# Reading a nanobody interface with ribosomal protein uL18

The target is large ribosomal subunit protein uL18: MGQKDNAARRQKIKLRSKVRSQGTAERPRLCVFRSVSEIYAQLIDDVNGATLLAVSSMAKENKELKGTKTEVSYTIGKQIGEKARAQGIEQVIFDRNGFRYHGRVKALADGAREAGLVF

The starting binder is a nanobody (VHH): QVQLVESGGALVQPGGSLRLSCAASGFIFGINTMRWYRQAPGKEREWVAAITIEWGGTTYEDSVKGRFTISRDDARNTVYLQMNSLKPEDTAVYYCAALVDDDDEDSRYATSSIHWGQGTQVTVSS

The predicted pose of the binder on its target:
């Protein structure tokens, strides 16, 4: 119940911005989703309808990550950024998916930028 | 407007060392990342190293790992690139870049404007 106003706010932001930017294979959309305990990021090619990469704090390789949720989010951002760069992807469209750009979402963005992504 | 001035580029022998500087001035609030790029003759500009302002973490392009170190001096708003064990293939114009947050809380997308310095030439030759 405490998430209702945030969900409505997030949906309004999504609708207002939905048509402006679409990810491509060359400049994919880095889309973020967070729950209370976990964070997830995808690189999406909207033109071809494909997910190019995904990293999650729930993944087996990440189950031993230590630190605050914000520190984990920063690490997840670095991971998806490093994987993207290994595939030749440098520029992305960072889609905060209606979440506020602070805390865990901003930490994920910082990690992705540190790994070499431009947005 | 952020202004970036690189310095320290020089001609050095293979195996030598060089330290580049990038001084940031003007409106520096909102810089989230400082980066070094390089552009070798006949090639496209490529990313070399990054340091984030909030986290202070550093990341390097694979060919320079272990040889180059990015660092910063917040009091002087300056970022450095220490380059050791230089090779002829490191010859390039080196550019400093700053990523500055856009202030649009209503946008679904988080974006930065990228600001470039004019570059400093590094030549590794005997």
């Amino acid at each position: 119940m405490g998430q209702k106003d945030n969900a409505a706010r997030r949906q309004k932001i999504k609708l207002r911005s939905k048509v402006r930017s679409q990810g491509t294979a060359e400049r994919p959309r880095l889309c973020v989703f967070r729950s209370v305990s976990e964070i997830y990021a995808q690189l999406i090619d909207d033109v071809n309808g494909a997910t190019l990469l995904a990293v999650s704090s729930m993944a087996k390789e990440n189950k031993e990550l230590k630190g605050t949720k914000t520190e984990v989010s920063y690490t997840i951002g670095k991971q998806i950024g490093e994987k993207a760069r290994a595939q030749g992807i440098e520029q992305v469209i960072f889609d905060r998916n209606g979440f506020r750009y602070h805390g865990r979402v901003k930490a994920l963005a910082d990690g992705a930028r540190e790994a070499g992504l431009v947005f | 407007q952020v202004q970036l001035v690189e310095s320290g580029g020089a001609l050095v022998q293979p195996g030598g060392s060089l330290r580049l500087s990038c001084a940031a001035s003007g409106f520096i609030f909102g810089i989230n990342t400082m980066r070094w790029y390089r552009q070798a003759p006949g090639k496209e500009r490529e990313w070399v190293a990054a340091i984030t302002i909030e986290w202070g973490g550093t990341t390097y392009e694979d060919s320079v790992k272990g040889r180059f170190t990015i660092s910063r001096d917040d009091a002087r708003n300056t970022v450095y690139l220490q380059m050791n064990s230089l090779k002829p293939e490191d010859t390039a114009v080196y550019y400093c870049a700053a990523l500055v947050d856009d202030d649009d809380e209503d946008s679904r997308y988080a974006t930065s404007s990228i600001h470039w310095g004019q570059g400093t030439q590094v030549t590794v030759s005997s």

The site combines helices with neighbouring strands and loops. The nanobody's CDR1 and CDR2 loops face the helical part, around target Asp110, Arg113 and Glu114, while CDR3 runs along target Phe94 to Arg96 and reaches Phe119. Numbering is sequential along each chain and follows no antibody scheme.

All structures and binding effects here come from a predictive model, not from experiments. Each heading names changes to the binder, which are made on and judged against the template, the best design so far.

## Glycine in place of Trp55, tyrosine in place of Thr58

Predicted affinity falls sharply. In the template's CDR2, Trp55 lies against target Thr70, Glu71, Tyr74 and Ala107 and hydrogen-bonds to Asp110, while Thr58 bonds through its backbone to target Glu114. Glycine probably leaves the tryptophan's patch uncovered, although the model cannot place this design reliably.

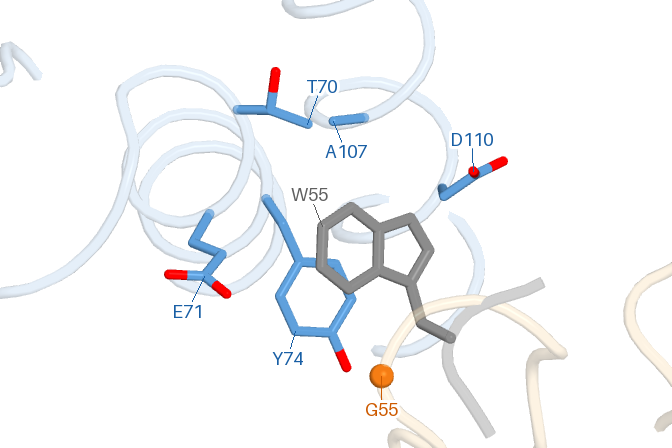
Glycine (new, orange) in place of Trp55 (old, gray), laid onto the template's pose, with target Thr70, Tyr74 and Asp110 in blue. Throughout, dashed lines are the polar contacts of just the one model drawn; only those that persist from model to model count as bonds in the text.

## Asparagine in place of Gly57, threonine in place of Arg108

This design is far less likely to bind, by the model. Gly57 in CDR2 only grazes the target, but Arg108 in CDR3 forms a salt bridge with target Asp95. Threonine has neither the reach nor the charge for that, and asparagine may disturb CDR2. With no dependable structure, either explanation remains open.

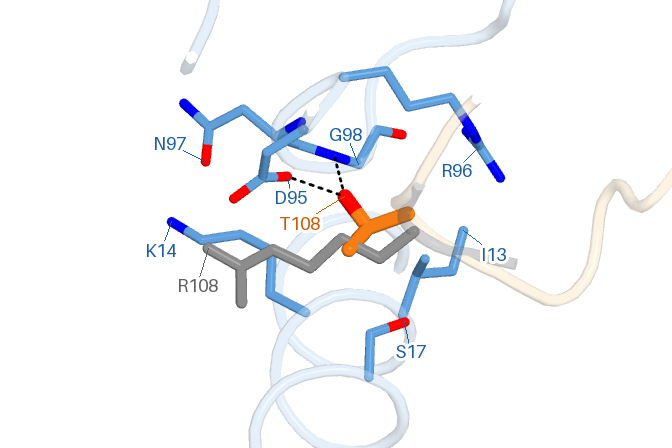
Threonine in place of Arg108, near target Lys14, Ser17 and Asp95.

## Glutamate in place of Asn32, alanine in place of Trp55

The pair is predicted to impair binding severely. Asn32 in CDR1 rests on target Arg113, which glutamate might attract, but the target's acidic Asp110 is also nearby. Alanine offers just a methyl group where tryptophan spreads two rings. The new contacts are uncertain.

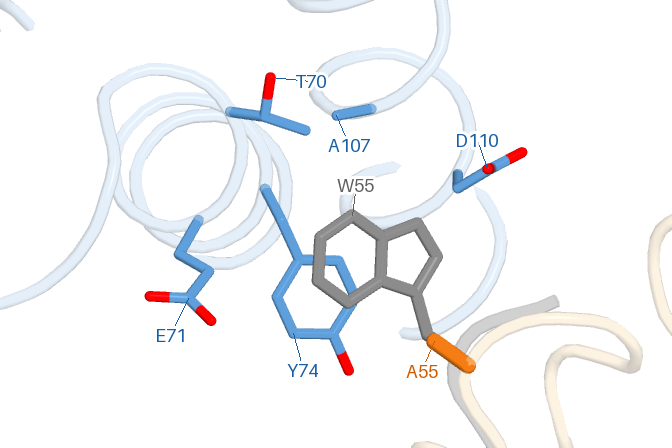
Alanine in place of Trp55, overlaid on the template near target Tyr74, Ala107 and Asp110.

## Aspartate in place of Ser107, glutamate in place of Arg108

The design greatly underperforms in silico. Both original CDR3 residues make backbone hydrogen bonds to target Arg96. No clear binding mode emerges, but two added acids could turn the attraction to target Asp95 into repulsion.

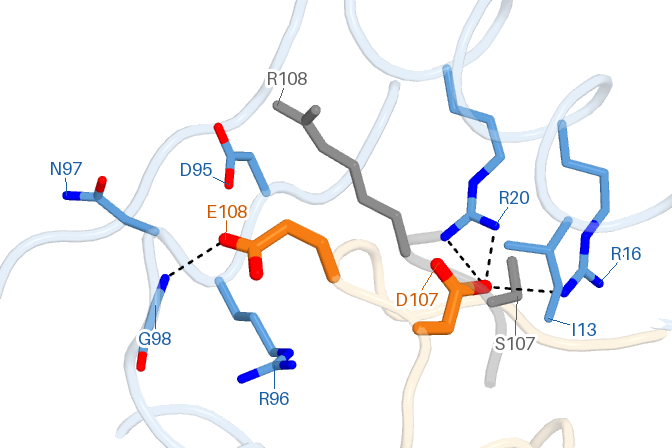
Aspartate in place of Ser107 and glutamate in place of Arg108, with target Arg20, Asp95 and Arg96.

## Tyrosine in place of Trp55, asparagine in place of Gly57

Modelled affinity drops steeply, and the complex is poorly defined. Tyrosine keeps an aromatic ring and a hydrogen-bond donor, yet may not match tryptophan's fit against the target helices. Alternatively, CDR2 may need the backbone freedom of Gly57.

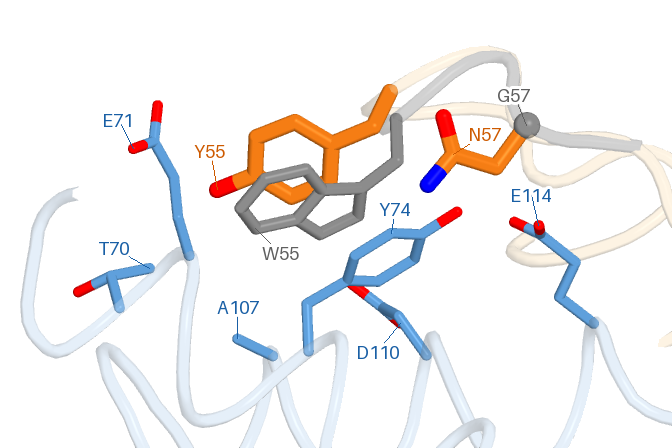
Tyrosine in place of Trp55 and asparagine in place of Gly57, overlaid on the template near target Tyr74, Asp110 and Glu114.

## Isoleucine in place of both Thr33 and Gly57

Binding becomes much less likely, by the model. Thr33 in CDR1 just brushes target Arg113, as Gly57 does target Tyr74 and Glu114. Light contact need not mean spare room, and the isoleucines may crowd the interface, though no trustworthy structure confirms it.

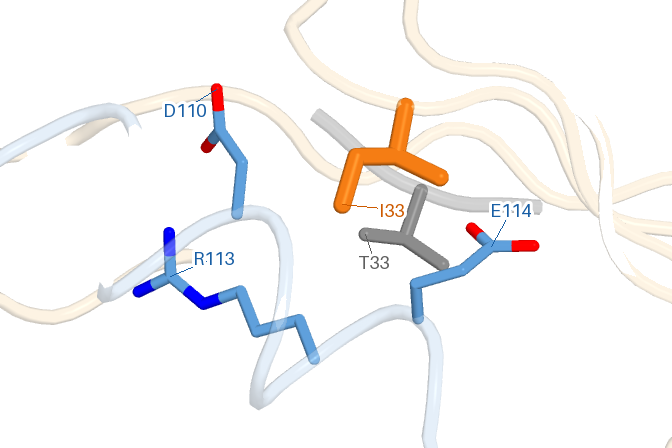
Isoleucine in place of Thr33, beside target Asp110, Arg113 and Glu114.

## Valine in place of Thr59, asparagine in place of Ser107

These changes are predicted to impair binding. Thr59 in CDR2 leans on target Glu114, and valine keeps its shape but lacks its hydroxyl. Asparagine might shift the backbone through which Ser107 holds target Arg96. The design's placement is too uncertain to tell which matters.

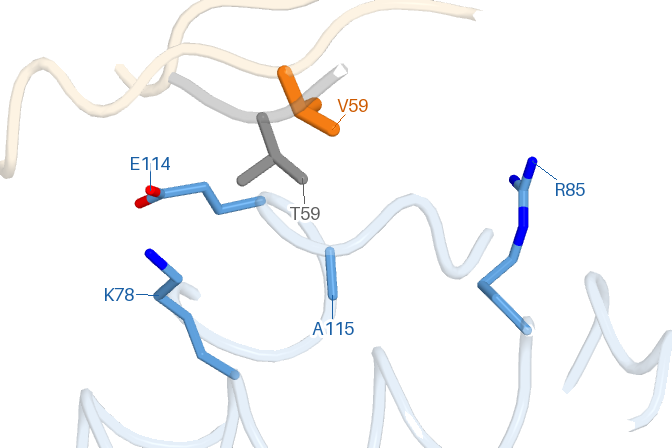
Valine in place of Thr59, near target Lys78, Glu114 and Ala115.

## Isoleucine in place of Trp55, tryptophan in place of Thr59

A large fall in predicted affinity follows, with no credible bound arrangement. Isoleucine is hydrophobic, but lacks tryptophan's flat face and its hydrogen-bond donor for target Asp110. The new tryptophan may also be too bulky beside target Glu114.

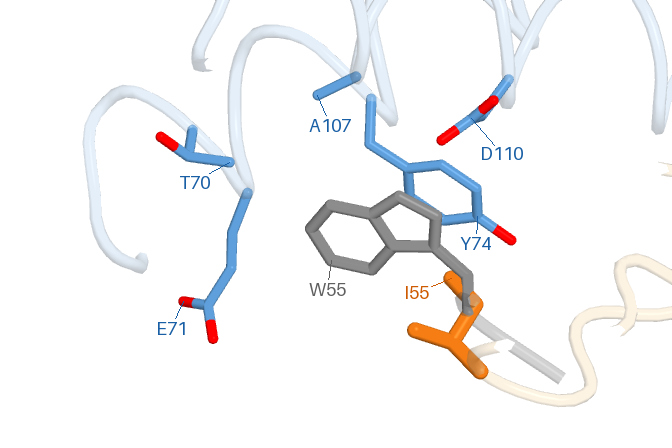
Isoleucine in place of Trp55, overlaid on the template near target Glu71, Tyr74 and Asp110.

## Arginine in place of Thr52, tyrosine in place of Asp101

In silico, this design underperforms by a wide margin. It gives up a CDR2 threonine that hydrogen-bonds to target Glu114 and a CDR3 aspartate that pairs with target Arg113. Both replacements are much larger and may not fit; the model leaves their positions unresolved.

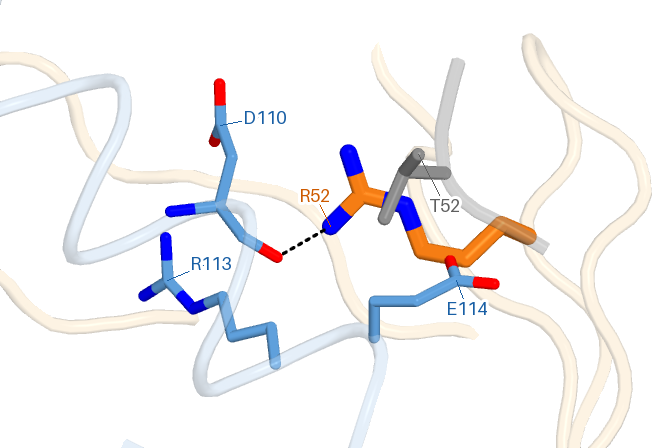
Arginine in place of Thr52, with target Asp110, Arg113 and Glu114.

## Asparagine in place of Thr52, leucine in place of Asp101

Predicted affinity rises, and this design becomes the template. Asn52 touches target Glu114 without the old hydrogen bond, and Leu101 trades the salt bridge for glancing contacts.

Elsewhere, binder Asn32 leaves target Arg113 to hydrogen-bond with target Asp110. That arginine also loses its bond to binder Ser112, but gains packing from binder Thr33, and its backbone accepts a bond from binder Arg35. This rearrangement may outweigh the losses. The two original polar contacts appear dispensable, which points to bulk as a problem in the previous design.

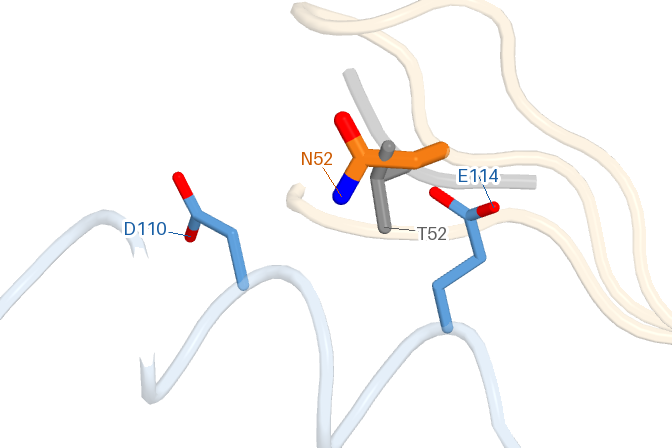
Asparagine in place of Thr52, beside target Asp110 and Glu114.

## Arginine in place of Gly30, glycine in place of Ser112

The pair is predicted to improve binding greatly, and both changes enter the template. Position 30 in CDR1 has no persistent target contact before or after. In CDR3, serine's side-chain bond to the backbone of target Phe119 gives way to a bond between the two backbones. Glycine may ease that pairing, though serine also manages it in the starting design, and Arg30 could contribute indirectly.

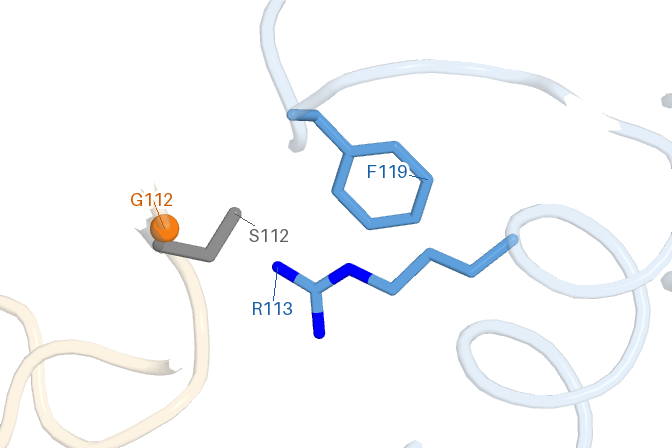
Glycine in place of Ser112, near target Arg113 and Phe119.

## Glycine in place of Trp55, serine in place of Leu99

The model rates this design far less likely to bind and cannot settle on a complex. Trp55 again loses its rings, while serine shortens the CDR3 side chain that rests against target Arg113. Lost packing at either spot is a plausible cause.

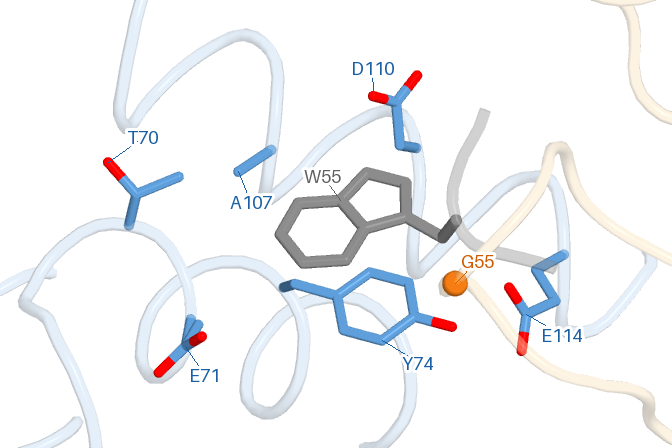
Glycine in place of Trp55, overlaid on the template near target Tyr74, Asp110 and Glu114.

## Glutamate in place of Arg108, serine in place of Gly112

Computed affinity falls. In this template Arg108 only skims target Tyr101, but glutamate brings a negative charge close to target Asp95. Ser112 returns to a side-chain bond with target Phe119, and binder Ile114 loses contact with target Val118. Repulsion and a looser CDR3 fit may both contribute.

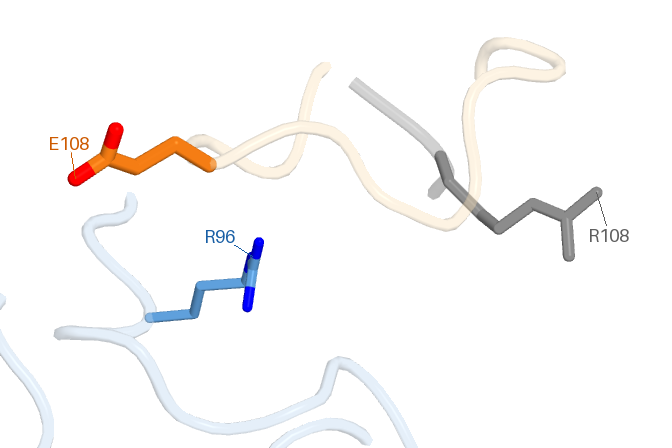
Glutamate in place of Arg108, with the template laid onto the new pose beside target Arg96.

## Arginine in place of Thr33, histidine in place of Thr59

These changes are expected to impair binding heavily. Thr33 now sits against target Arg113, where another arginine could be repelled. Thr59 hydrogen-bonds to the backbone of target Glu114, a geometry histidine probably cannot copy. Neither new side chain can be located with confidence.

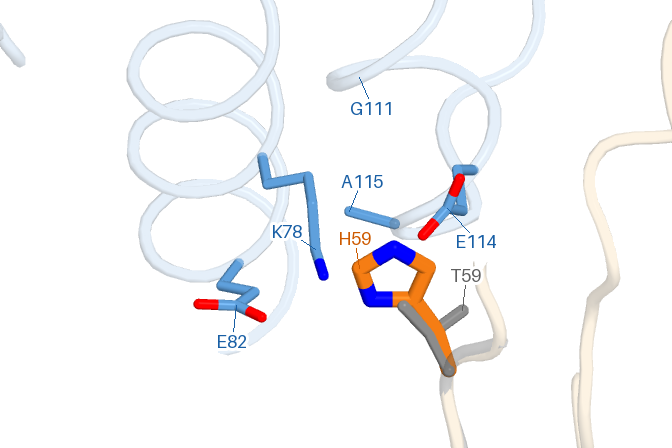
Histidine in place of Thr59, overlaid on the template near target Glu82, Glu114 and Ala115.

## Proline in place of Asn32, isoleucine in place of Thr58

The design badly underperforms the template in silico. Proline cannot donate Asn32's hydrogen bond to target Asp110 and may distort CDR1. Ile58 gains a backbone bond to target Glu114, and binder Asn52 bonds to the backbone of target Asp110, but these apparently do not compensate.

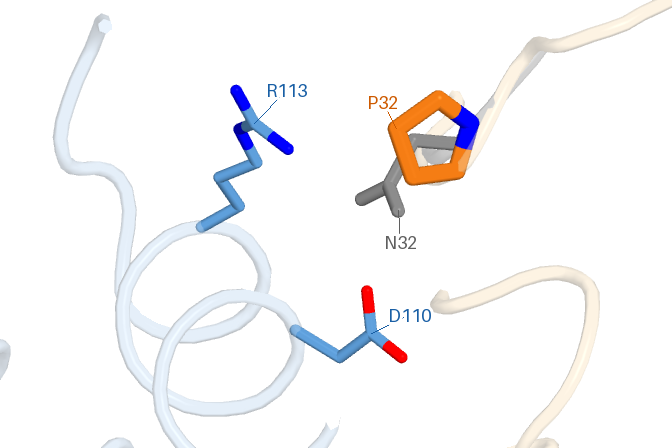
Proline in place of Asn32, near target Asp110 and Arg113.

## Serine in place of Phe29, leucine in place of Ile114

This design is more likely to bind, by the model, and takes over as the template. Position 29 in CDR1 makes no lasting target contact in either form, and Leu114 in CDR3 meets target Val118 as isoleucine does. Binder Arg35 gains a bond to the backbone of target Gly116, but contacts at the changed positions do not explain the improvement.

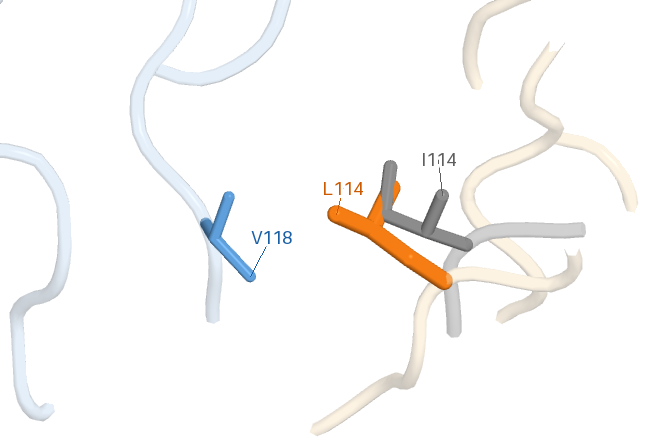
Leucine in place of Ile114, beside target Val118.

## Leucine in place of Thr59, valine in place of Tyr109

Predicted affinity falls a long way. Leucine extends to target Lys78 and Glu82 but forfeits threonine's hydrogen bond. In CDR3, Tyr109 covers target Arg20, Ser21, Ile93 and Asp95 and bonds to the Ser21 backbone, whereas valine lies against target Tyr101. Binder Ala110 also loses its packing and backbone bond with target Phe94, suggesting that the loop slips off the strand.

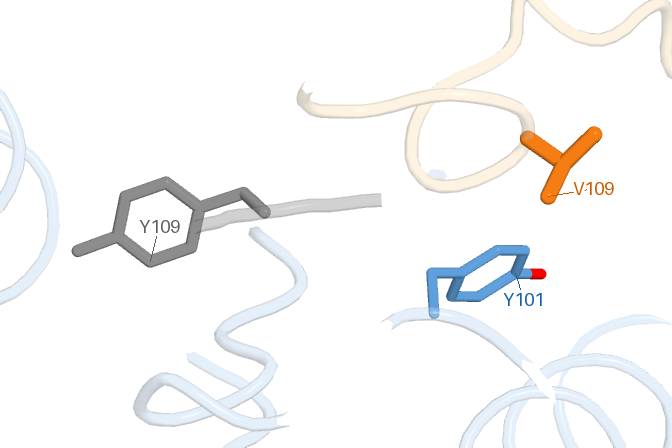
Valine in place of Tyr109, with the template laid onto the new pose beside target Tyr101.

## Tyrosine in place of Glu54, glutamine in place of Leu101

Predicted binding is essentially unchanged, so the template stays. Glu54 in CDR2 pairs with target Lys106 but sits near the like-charged target Asp110, and tyrosine removes both attraction and repulsion. Gln101 hydrogen-bonds to target Arg113 where leucine packs against it. These exchanges may roughly cancel.

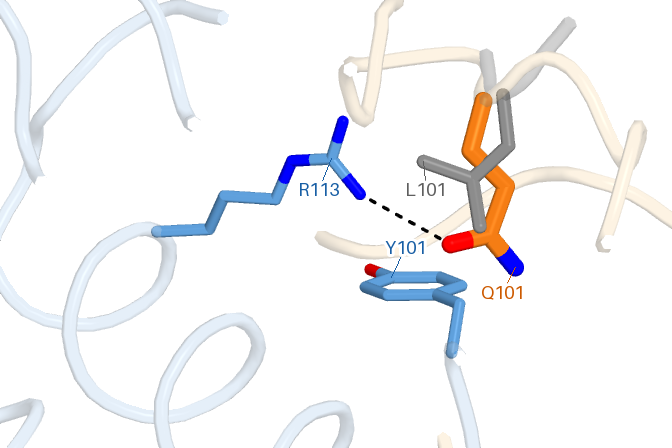
Glutamine in place of Leu101, near target Tyr101 and Arg113.

## The resulting design and what uL18 wants

The best design overall, which far outperforms the start in silico, is: QVQLVESGGALVQPGGSLRLSCAASGFISRINTMRWYRQAPGKEREWVAAINIEWGGTTYEDSVKGRFTISRDDARNTVYLQMNSLKPEDTAVYYCAALVLDDDEDSRYATGSLHWGQGTQVTVSS

It carries forward Ser29, Arg30, Asn52, Leu101, Gly112 and Leu114, and its interface is predicted with confidence.

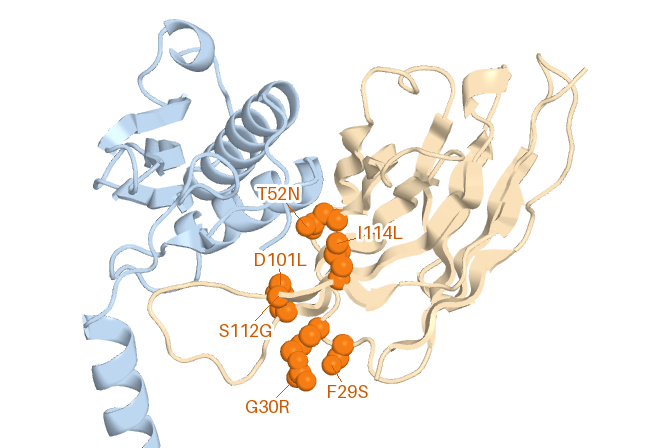
The final complex, with the target pale blue, the binder pale orange and side chains that differ from the start as orange spheres.

Because changes always come in pairs, preferences at single positions are inferences. Against the target helices, the predictions favor a broad aromatic at binder Trp55, a small hydroxyl-bearing residue at Thr59 and a hydrogen-bond donor at Asn32. Binder Thr33, Leu99 and Leu101 surround target Arg113 without needing a salt bridge, while binder Arg35 and framework Trp47 hold the region around target Gly116.

In CDR3, the predictions favor backbone pairing through Arg108, Ala110 and Gly112, supported by the ring of Tyr109 and a hydrophobic residue at binder position 114. They argue against acidic residues near target Asp95, smaller side chains at binder positions 55 and 109, proline at 32, and added bulk at 33, 57 and 59.